Designing a minibinder for a Rhizobium NUDIX domain-containing protein

The target, a NUDIX domain-containing protein from Rhizobium: MKAMLEEEHRTAAGASPLARDVRQAGAICYRRNKNGDLRILLVGSRRNGRWGVPKGHLDPGETTAAAALREAFEEAGVEGSVDPDVFGSFSYRKDSTPHRYSVSVHLLEVSRMTTEFPEKAMRKQKWFPPKIAIRDVAQPGLRTLLQRLR

The starting binder, 94 residues with two helices: NDTGIPFTDGQRAELRYRYQLLGTLIEEATDALKKILRRAFREGKASDGETKAALEAAYDATLAGINALSELQEAADNYYFRQVRLDREARARQ

Backbone model:
């Protein structure tokens, strides 16, 4: 630790030596009601409840589609059909790390909501009409992606 | 650096580096706990309410750590920028 910090201070000019680009995948979970109206499932951040999509780090060897489907289940109890093609991506930052988080986003058509899943009760979740989802998501890049669903 | 400010720009940068390091390590621990929860769920052990509650409590503790680091970071920045303002005001009187 100390030796690494001293070395990085000597070699890094103008940038944080801790900064990393972190790869993530996430899912825009959607369904249509009886009238054909689109509905978007959002989850609240554990830290402050701000609305977003289920997302997380890729496991070793995992595709972004597989990670998106897995995270949707783990965080929100979602099961369904994930589009294997990346719909779009966005980046965000946190105040707690110097990292940039790049999220590959897949569309996921929800077929079922399960009652037992790993992060049950750790996050609020809610179905939104698209206009409300666009207004209320925390990340500007995610908002841009949701606007494309029309 | 003639104002008596208790720490330099270099010391401030070093402090920021250290609490970013702590934030990074806490997030890595949180990710590890998430994987432990996932495995417990797949193995049927998460249906034990005490086991799930213990994992959730550990999760909440790492989240509280991140919030505490954010508060520390904000306090240090407020102190620093207050000192810079006072220094600028003192120089303006000269």

Structures and binding outcomes alike are computed here, not measured.

The site is largely made of loops. Along the binder's first helix, Y17 and L21 meet target L18, E27 pairs with target K94, and D31 reaches target H57. Further on, binder K34 and R38 face a cluster of acidic residues, and F41 lies against target F73, F117 and P118. The second helix runs past target R46, R47 and M122. Each step alters the parent, meaning the best design so far.

Problem 1. Do G10->E, Q20->E and K34->E disrupt the binder's association with the target?

Solution. Yes, association is predicted to suffer, and the parent stays. In the parent's first helix, G10 has no lasting contact, Q20 rests on target P98, and K34 forms salt bridges with target E71, E75 and E119. A glutamate among those acids would plausibly be repelled, but the variant cannot be placed reliably, and no change is isolated.

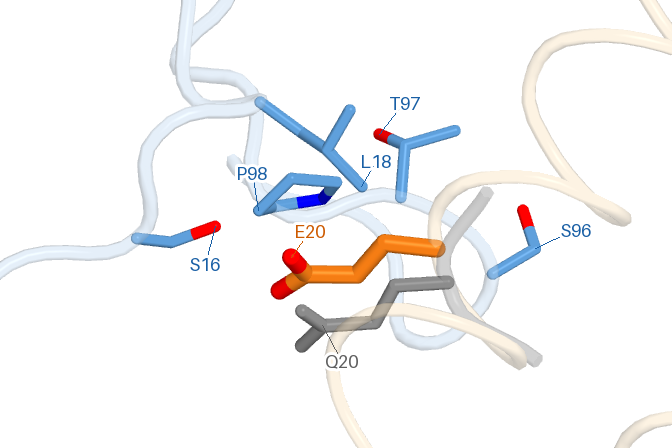
Q20->E near target S16, L18 and S96 to P98, with the variant laid onto the parent's pose, the old side chain gray, the new one orange and target residues blue. Each close-up shows one of several predicted models, with close polar atoms joined by dashes; the text counts only contacts that most of the models share.

Problem 2. What does D31->L do to binding?

Solution. It strengthens predicted binding and is carried forward. Midway along the first helix, the aspartate's hydrogen bond to target H57 gives way to leucine packing against the same residue. The histidine ring may favor a packing partner over a carboxylate, which is costly to remove from water.

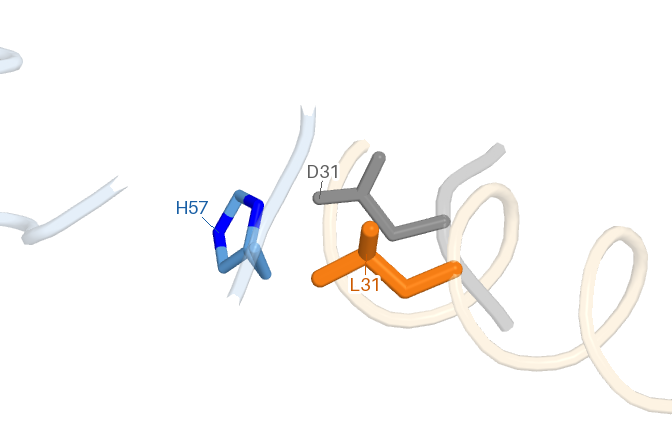
D31->L beside target H57.

Problem 3. Should I prioritize G65->A when choosing which binders to make?

Solution. There is no particular reason to; predicted binding is about the same, so the parent stays. Alanine generally suits a helix better than glycine, but neither holds a contact with the target from this second-helix position.

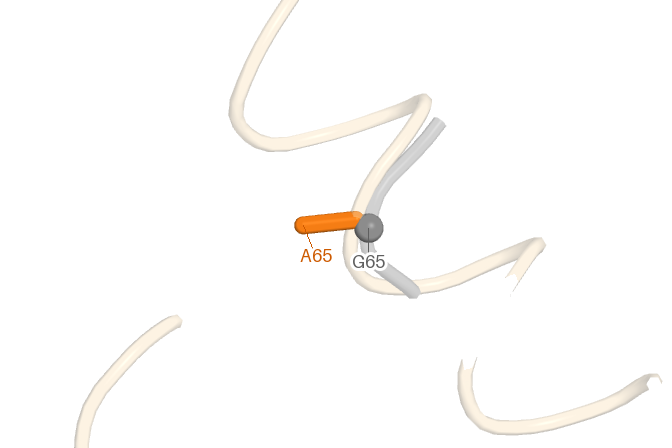
G65->A, with no target residue close enough to draw.

Problem 4. Do F7->Y, A54->S and G65->A disrupt association?

Solution. No, predicted association is greatly promoted, and all three enter the parent. Position 7 lies in a binder loop and the others in the second helix, and none has a lasting target contact before or after. Yet the binder shifts: Y19 settles against target D95 and S96, and Q20 trades a hydrogen bond with target S16 for one with the backbone of target D95. Binder Y17 leaves target P17, and E27 leaves target T97. The contacts do not explain what drives this shift. Since G65->A alone does little, the gain presumably needs at least one of the other changes.

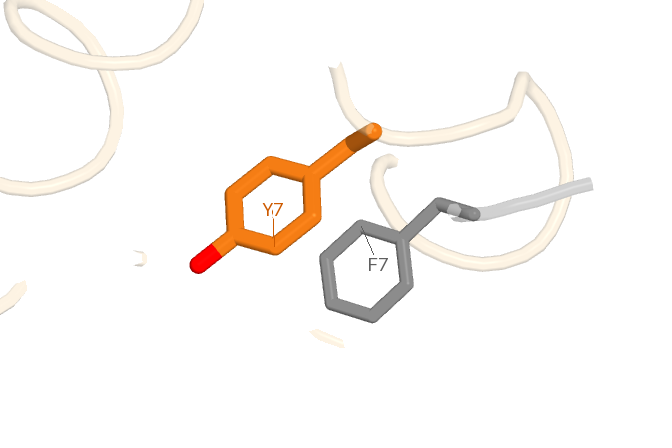
F7->Y, with no target residue close enough to draw.

Problem 5. What does R38->E do to binding?

Solution. It sharply weakens predicted binding and is dropped. The first-helix arginine forms salt bridges with target D59 and E74, despite the positive target R70 nearby. Glutamate loses those bridges and brings negative charge close to target E71 and E74, which likely explains the fall. The binder also moves, giving up the Y19 and Q20 contacts gained in step 4.

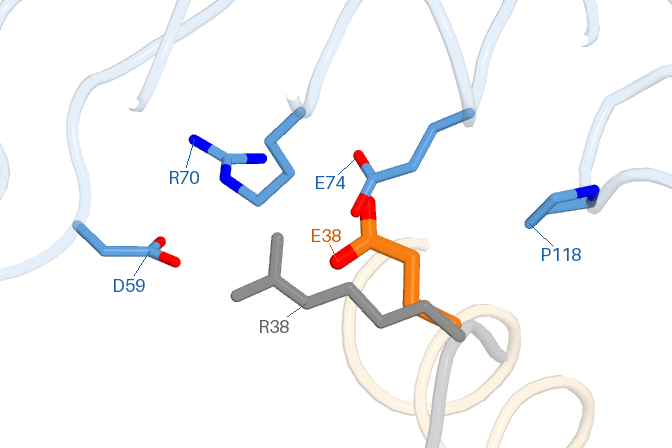
R38->E among target D59, R70, E74 and P118.

Problem 6. Should I prioritize Y19->F, L21->V and L31->Q?

Solution. No, deprioritize this first-helix set; predicted binding falls steeply. Binder Y19 lies against target D95 and S96, whereas phenylalanine only grazes S96. The smaller V21 still meets target L18, and the polar Q31 still meets target H57. The binder shifts, and its Q20 loses its hydrogen bonds to the target backbone. A looser hold on that loop may matter, but no single change can be blamed.

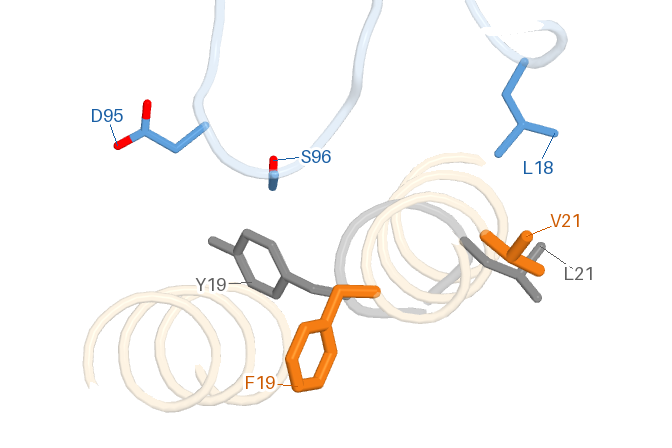
Y19->F and L21->V with target L18, D95 and S96.

Problem 7. Does Y59->A disrupt association?

Solution. No, modelled association is essentially unaffected, and the parent is kept. The second-helix tyrosine touches target P118 and hydrogen-bonds to its backbone, while alanine does neither. New packing, by binder L37 on target P118 and binder F41 on target F73, may compensate.

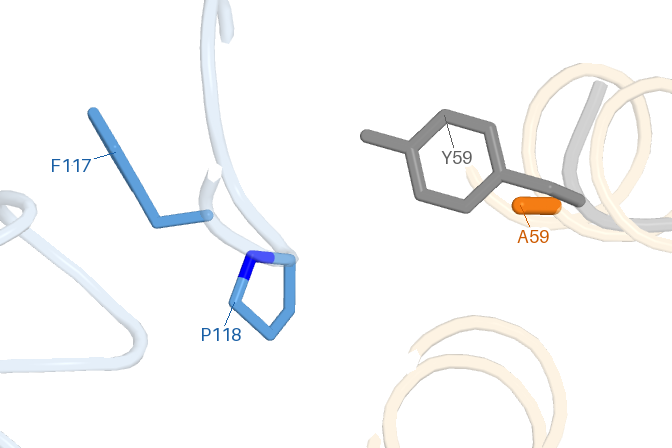
Y59->A beside target F117 and P118.

Problem 8. What does K34->E do to binding?

Solution. It greatly weakens predicted binding and is dropped. The lysine lies against target M122 and forms a salt bridge with target E119, though it is also near the positive target R123. Glutamate loses the packing and faces E119 with a like charge, and the binder slips much as in step 5. This supports the charge repulsion suspected in step 1.

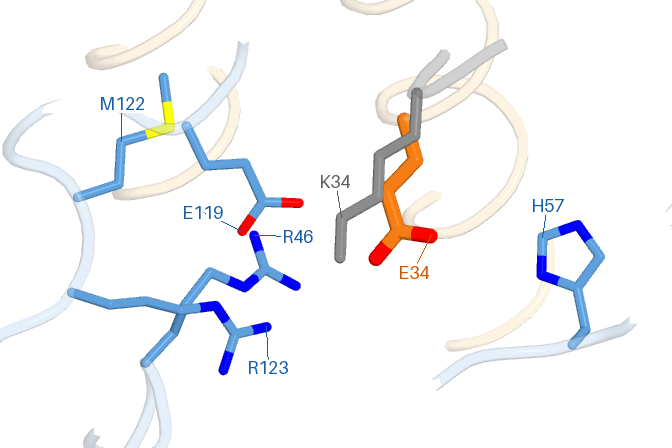
K34->E among target R46, H57, E119, M122 and R123.

Problem 9. Should I prioritize Q20->E, L31->Y and A65->Q?

Solution. Not especially; computed binding is about level, and the parent stays. Unlike glutamine, the charged E20 side chain cannot donate hydrogen bonds, and the links to the backbone of target D95 and T97 disappear, though packing on target T97 and P98 remains. Binder Y31 keeps target H57 and adds a hydrogen bond to target D59, while position 65 remains without a partner. Binder Y19 and Y80 also reach target H9, so gains may offset losses.

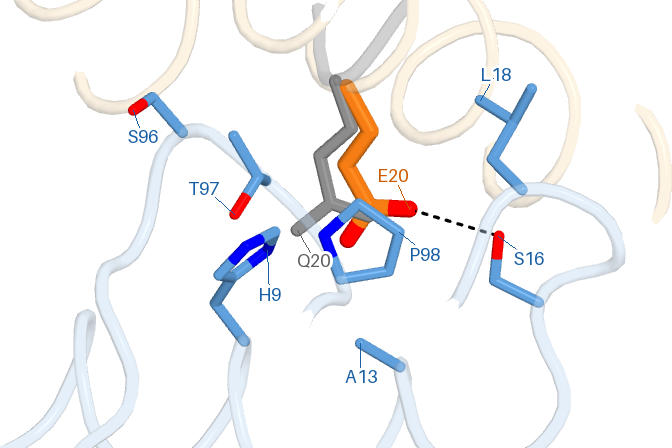
Q20->E near target H9, A13, S16, L18 and S96 to P98.

Problem 10. Does E74->R in the binder disrupt association?

Solution. No, association is predicted to hold, and the parent is kept. This second-helix glutamate forms a salt bridge with target R47, which the arginine only brushes. Binder D77 takes over that bridge and S70 gains a hydrogen bond to target R46, perhaps explaining why this charge reversal is tolerated.

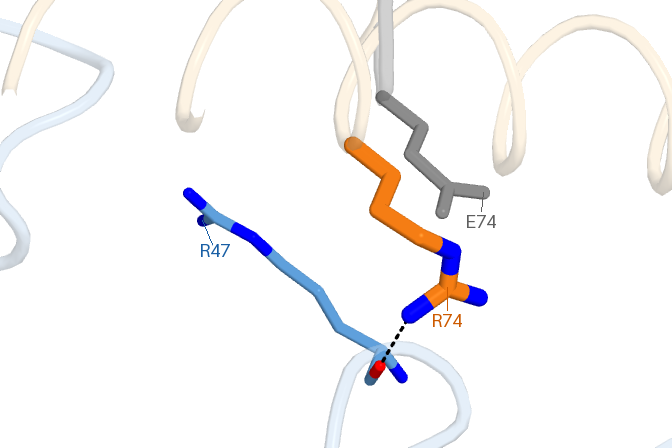
Binder E74->R beside target R47.

Problem 11. What do Y7->M, L31->H and F41->W do to binding?

Solution. Nothing notable; predicted binding holds steady, and none is adopted. Binder position 7 still has no lasting contact, and H31 rests against target H57 as leucine does. The larger W41 keeps phenylalanine's contacts with target E116, F117 and P118 and adds target F73, suggesting that this patch accepts either aromatic side chain.

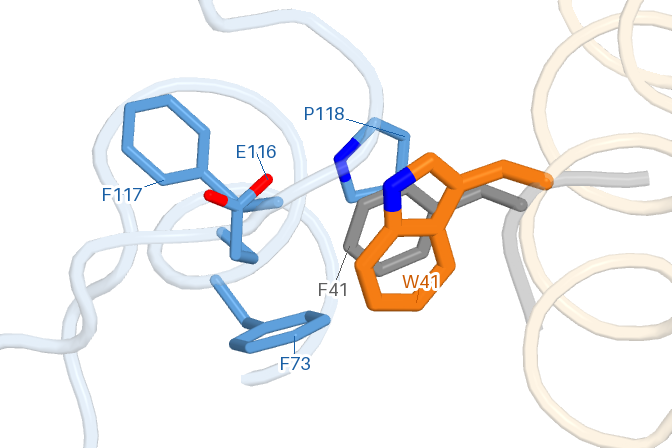
F41->W with target F73, E116, F117 and P118.

Problem 12. Should I prioritize F81->Y?

Solution. There is no particular reason to; predicted binding hardly moves, and the parent stays. Both rings reach from the second helix to target D95, and tyrosine adds a hydrogen bond to it. That bond may simply replace one with water.

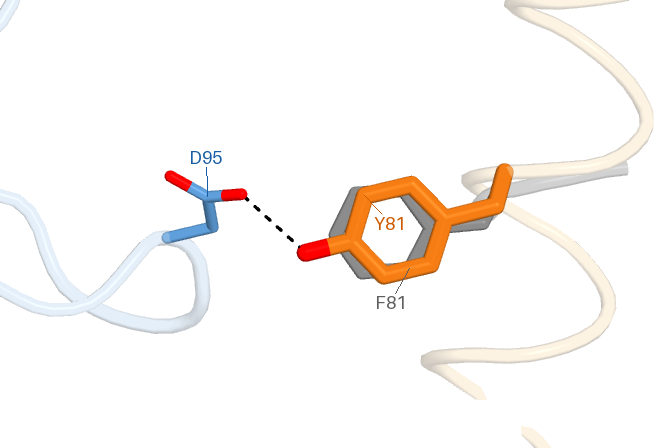
F81->Y beside target D95.

Problem 13. Does Y59->W disrupt association?

Solution. No, computed association is much the same, and the change is set aside. Tryptophan preserves both the packing and the backbone hydrogen bond at target P118, while binder L37 and F41 pick up further contacts. With alanine also tolerated, position 59 appears permissive.

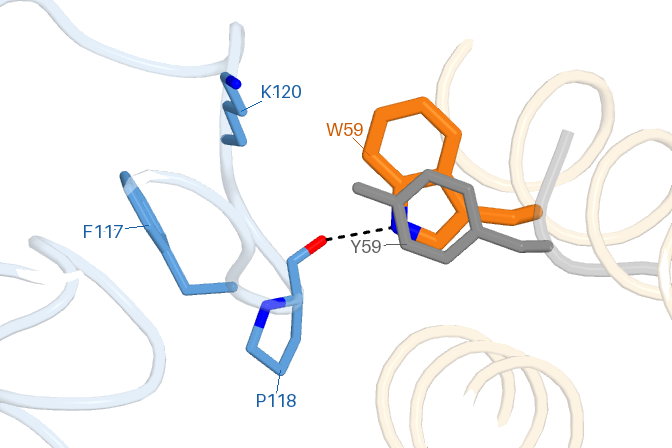
Y59->W near target F117, P118 and K120.

Problem 14. What do T51->N, Q73->K and L86->R do to binding?

Solution. Very little; predicted binding holds steady, and the parent remains. All lie in the second helix, where positions 51 and 86 have no lasting target contact and either residue at 73 only skims target S96. Binder F41 gains target F73 and L63 gains target A121, without evident benefit.

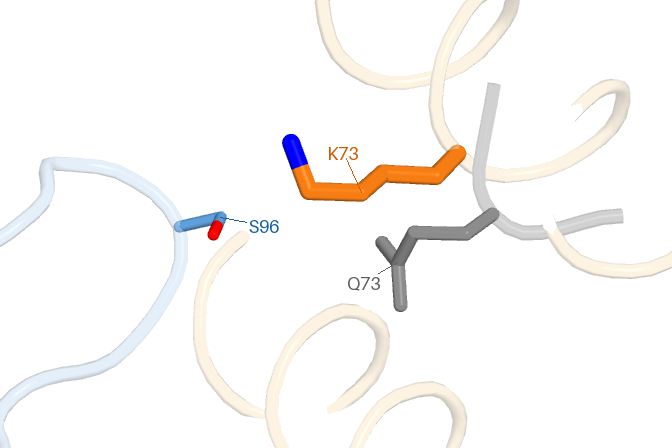
Q73->K beside target S96.

Problem 15. Should I prioritize L21->K, E27->N and K34->Q?

Solution. No, deprioritize them; predicted binding falls. Binder K21 still lies against target L18. However, E27's salt bridge to target K94 and hydrogen bond to target Y101 fade to glancing contacts with asparagine, and Q34 offers target E119 a hydrogen bond in place of a salt bridge. Binder R38 trades target D59 for E71 and E119. The lost charge pairs at 27 and 34 are a plausible cause, though the changes are not separated.

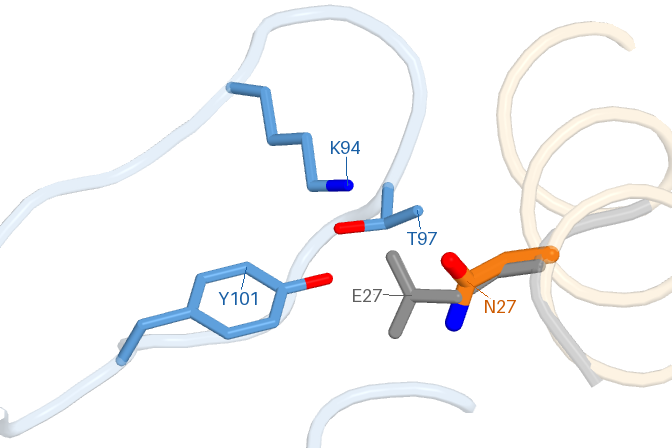
E27->N near target K94, T97 and Y101, with the parent laid onto the new pose.

Problem 16. Do L37->Y, D77->Q and F81->W disrupt association?

Solution. Yes, predicted association is weakened, and the parent stays. Each new residue gains contact: first-helix Y37 rests on target P118, which leucine only grazes; Q77 hydrogen-bonds to target R47 and D95, where aspartate merely skims target S96; and W81 adds a hydrogen bond to target D95. These gains do not explain the decline. The binder shifts, however, and the lost packing of Y19 on target S96 and K34 on target E119 may contribute.

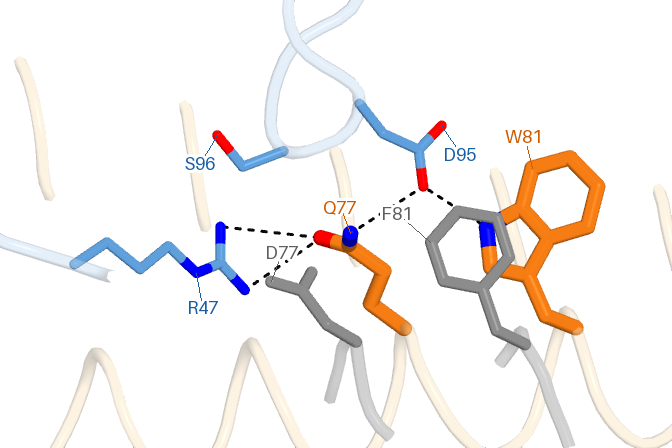
F81->W and D77->Q near target R47, D95 and S96, with the parent laid onto the new pose.

Problem 17. What do Q20->G, K34->N and R38->F do to binding?

Solution. They weaken predicted binding severely and are dropped. The set removes the side chain that bonds to the backbone of target D95 and T97, along with the positive charges paired with target E119, D59 and E74. Those losses are a likely cause, but the variant's placement is too uncertain to describe new contacts, and the changes cannot be weighed individually.

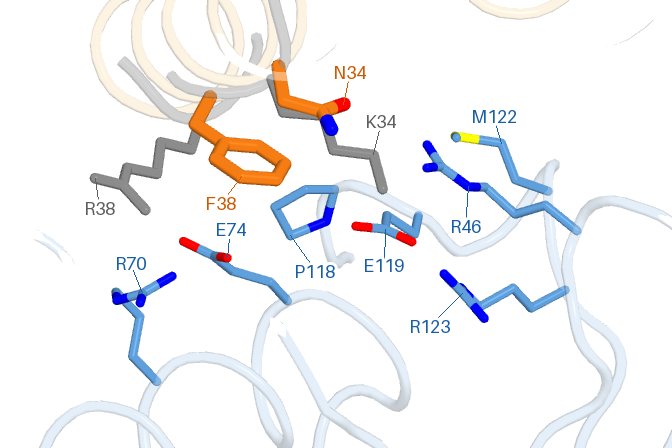
R38->F and K34->N with target R46, R70, E74, P118, E119, M122 and R123.

The best design overall comes from step 4. It carries F7->Y, D31->L, A54->S and G65->A, and is predicted to bind far better than the start, with a confidently modelled interface.

Its sequence: NDTGIPYTDGQRAELRYRYQLLGTLIEEATLALKKILRRAFREGKASDGETKASLEAAYDATLAAINALSELQEAADNYYFRQVRLDREARARQ

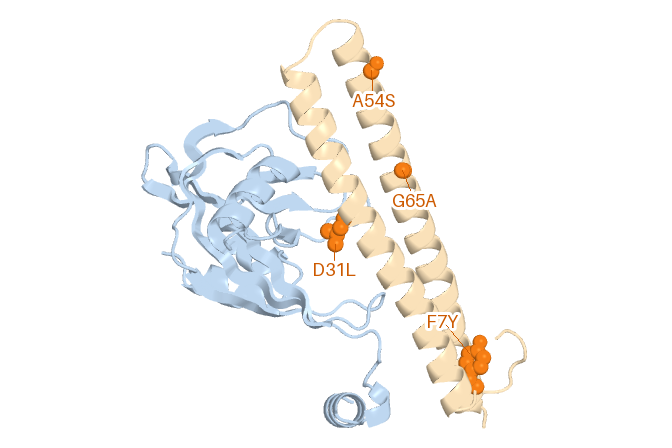
The final complex, with the target pale blue, the binder pale orange and side chains that differ from the start as orange spheres.

The predictions favor an interface carried mainly by the binder's first helix. The clearest preference is for positive side chains at 34 and 38, facing target E119, D59 and E74. Leucine at 31 is favored over aspartate against target H57, and tyrosine and histidine are tolerated there within combined changes. Less direct evidence supports glutamate at 27 for target K94 and Y101, and tyrosine at 19 for target D95 and S96. Binder Q20 bonds to the backbone of that same loop, though it can be replaced in at least one combination. At 41, either phenylalanine or tryptophan fits against target F117 and P118.

Second-helix positions 59, 74 and 81 tolerate the single changes tried, and positions away from the interface can still influence the pose. The predictions argue for avoiding negative charge at 34 or 38, for not stripping several first-helix interactions at once, and for caution with added contacts that come at the cost of existing ones.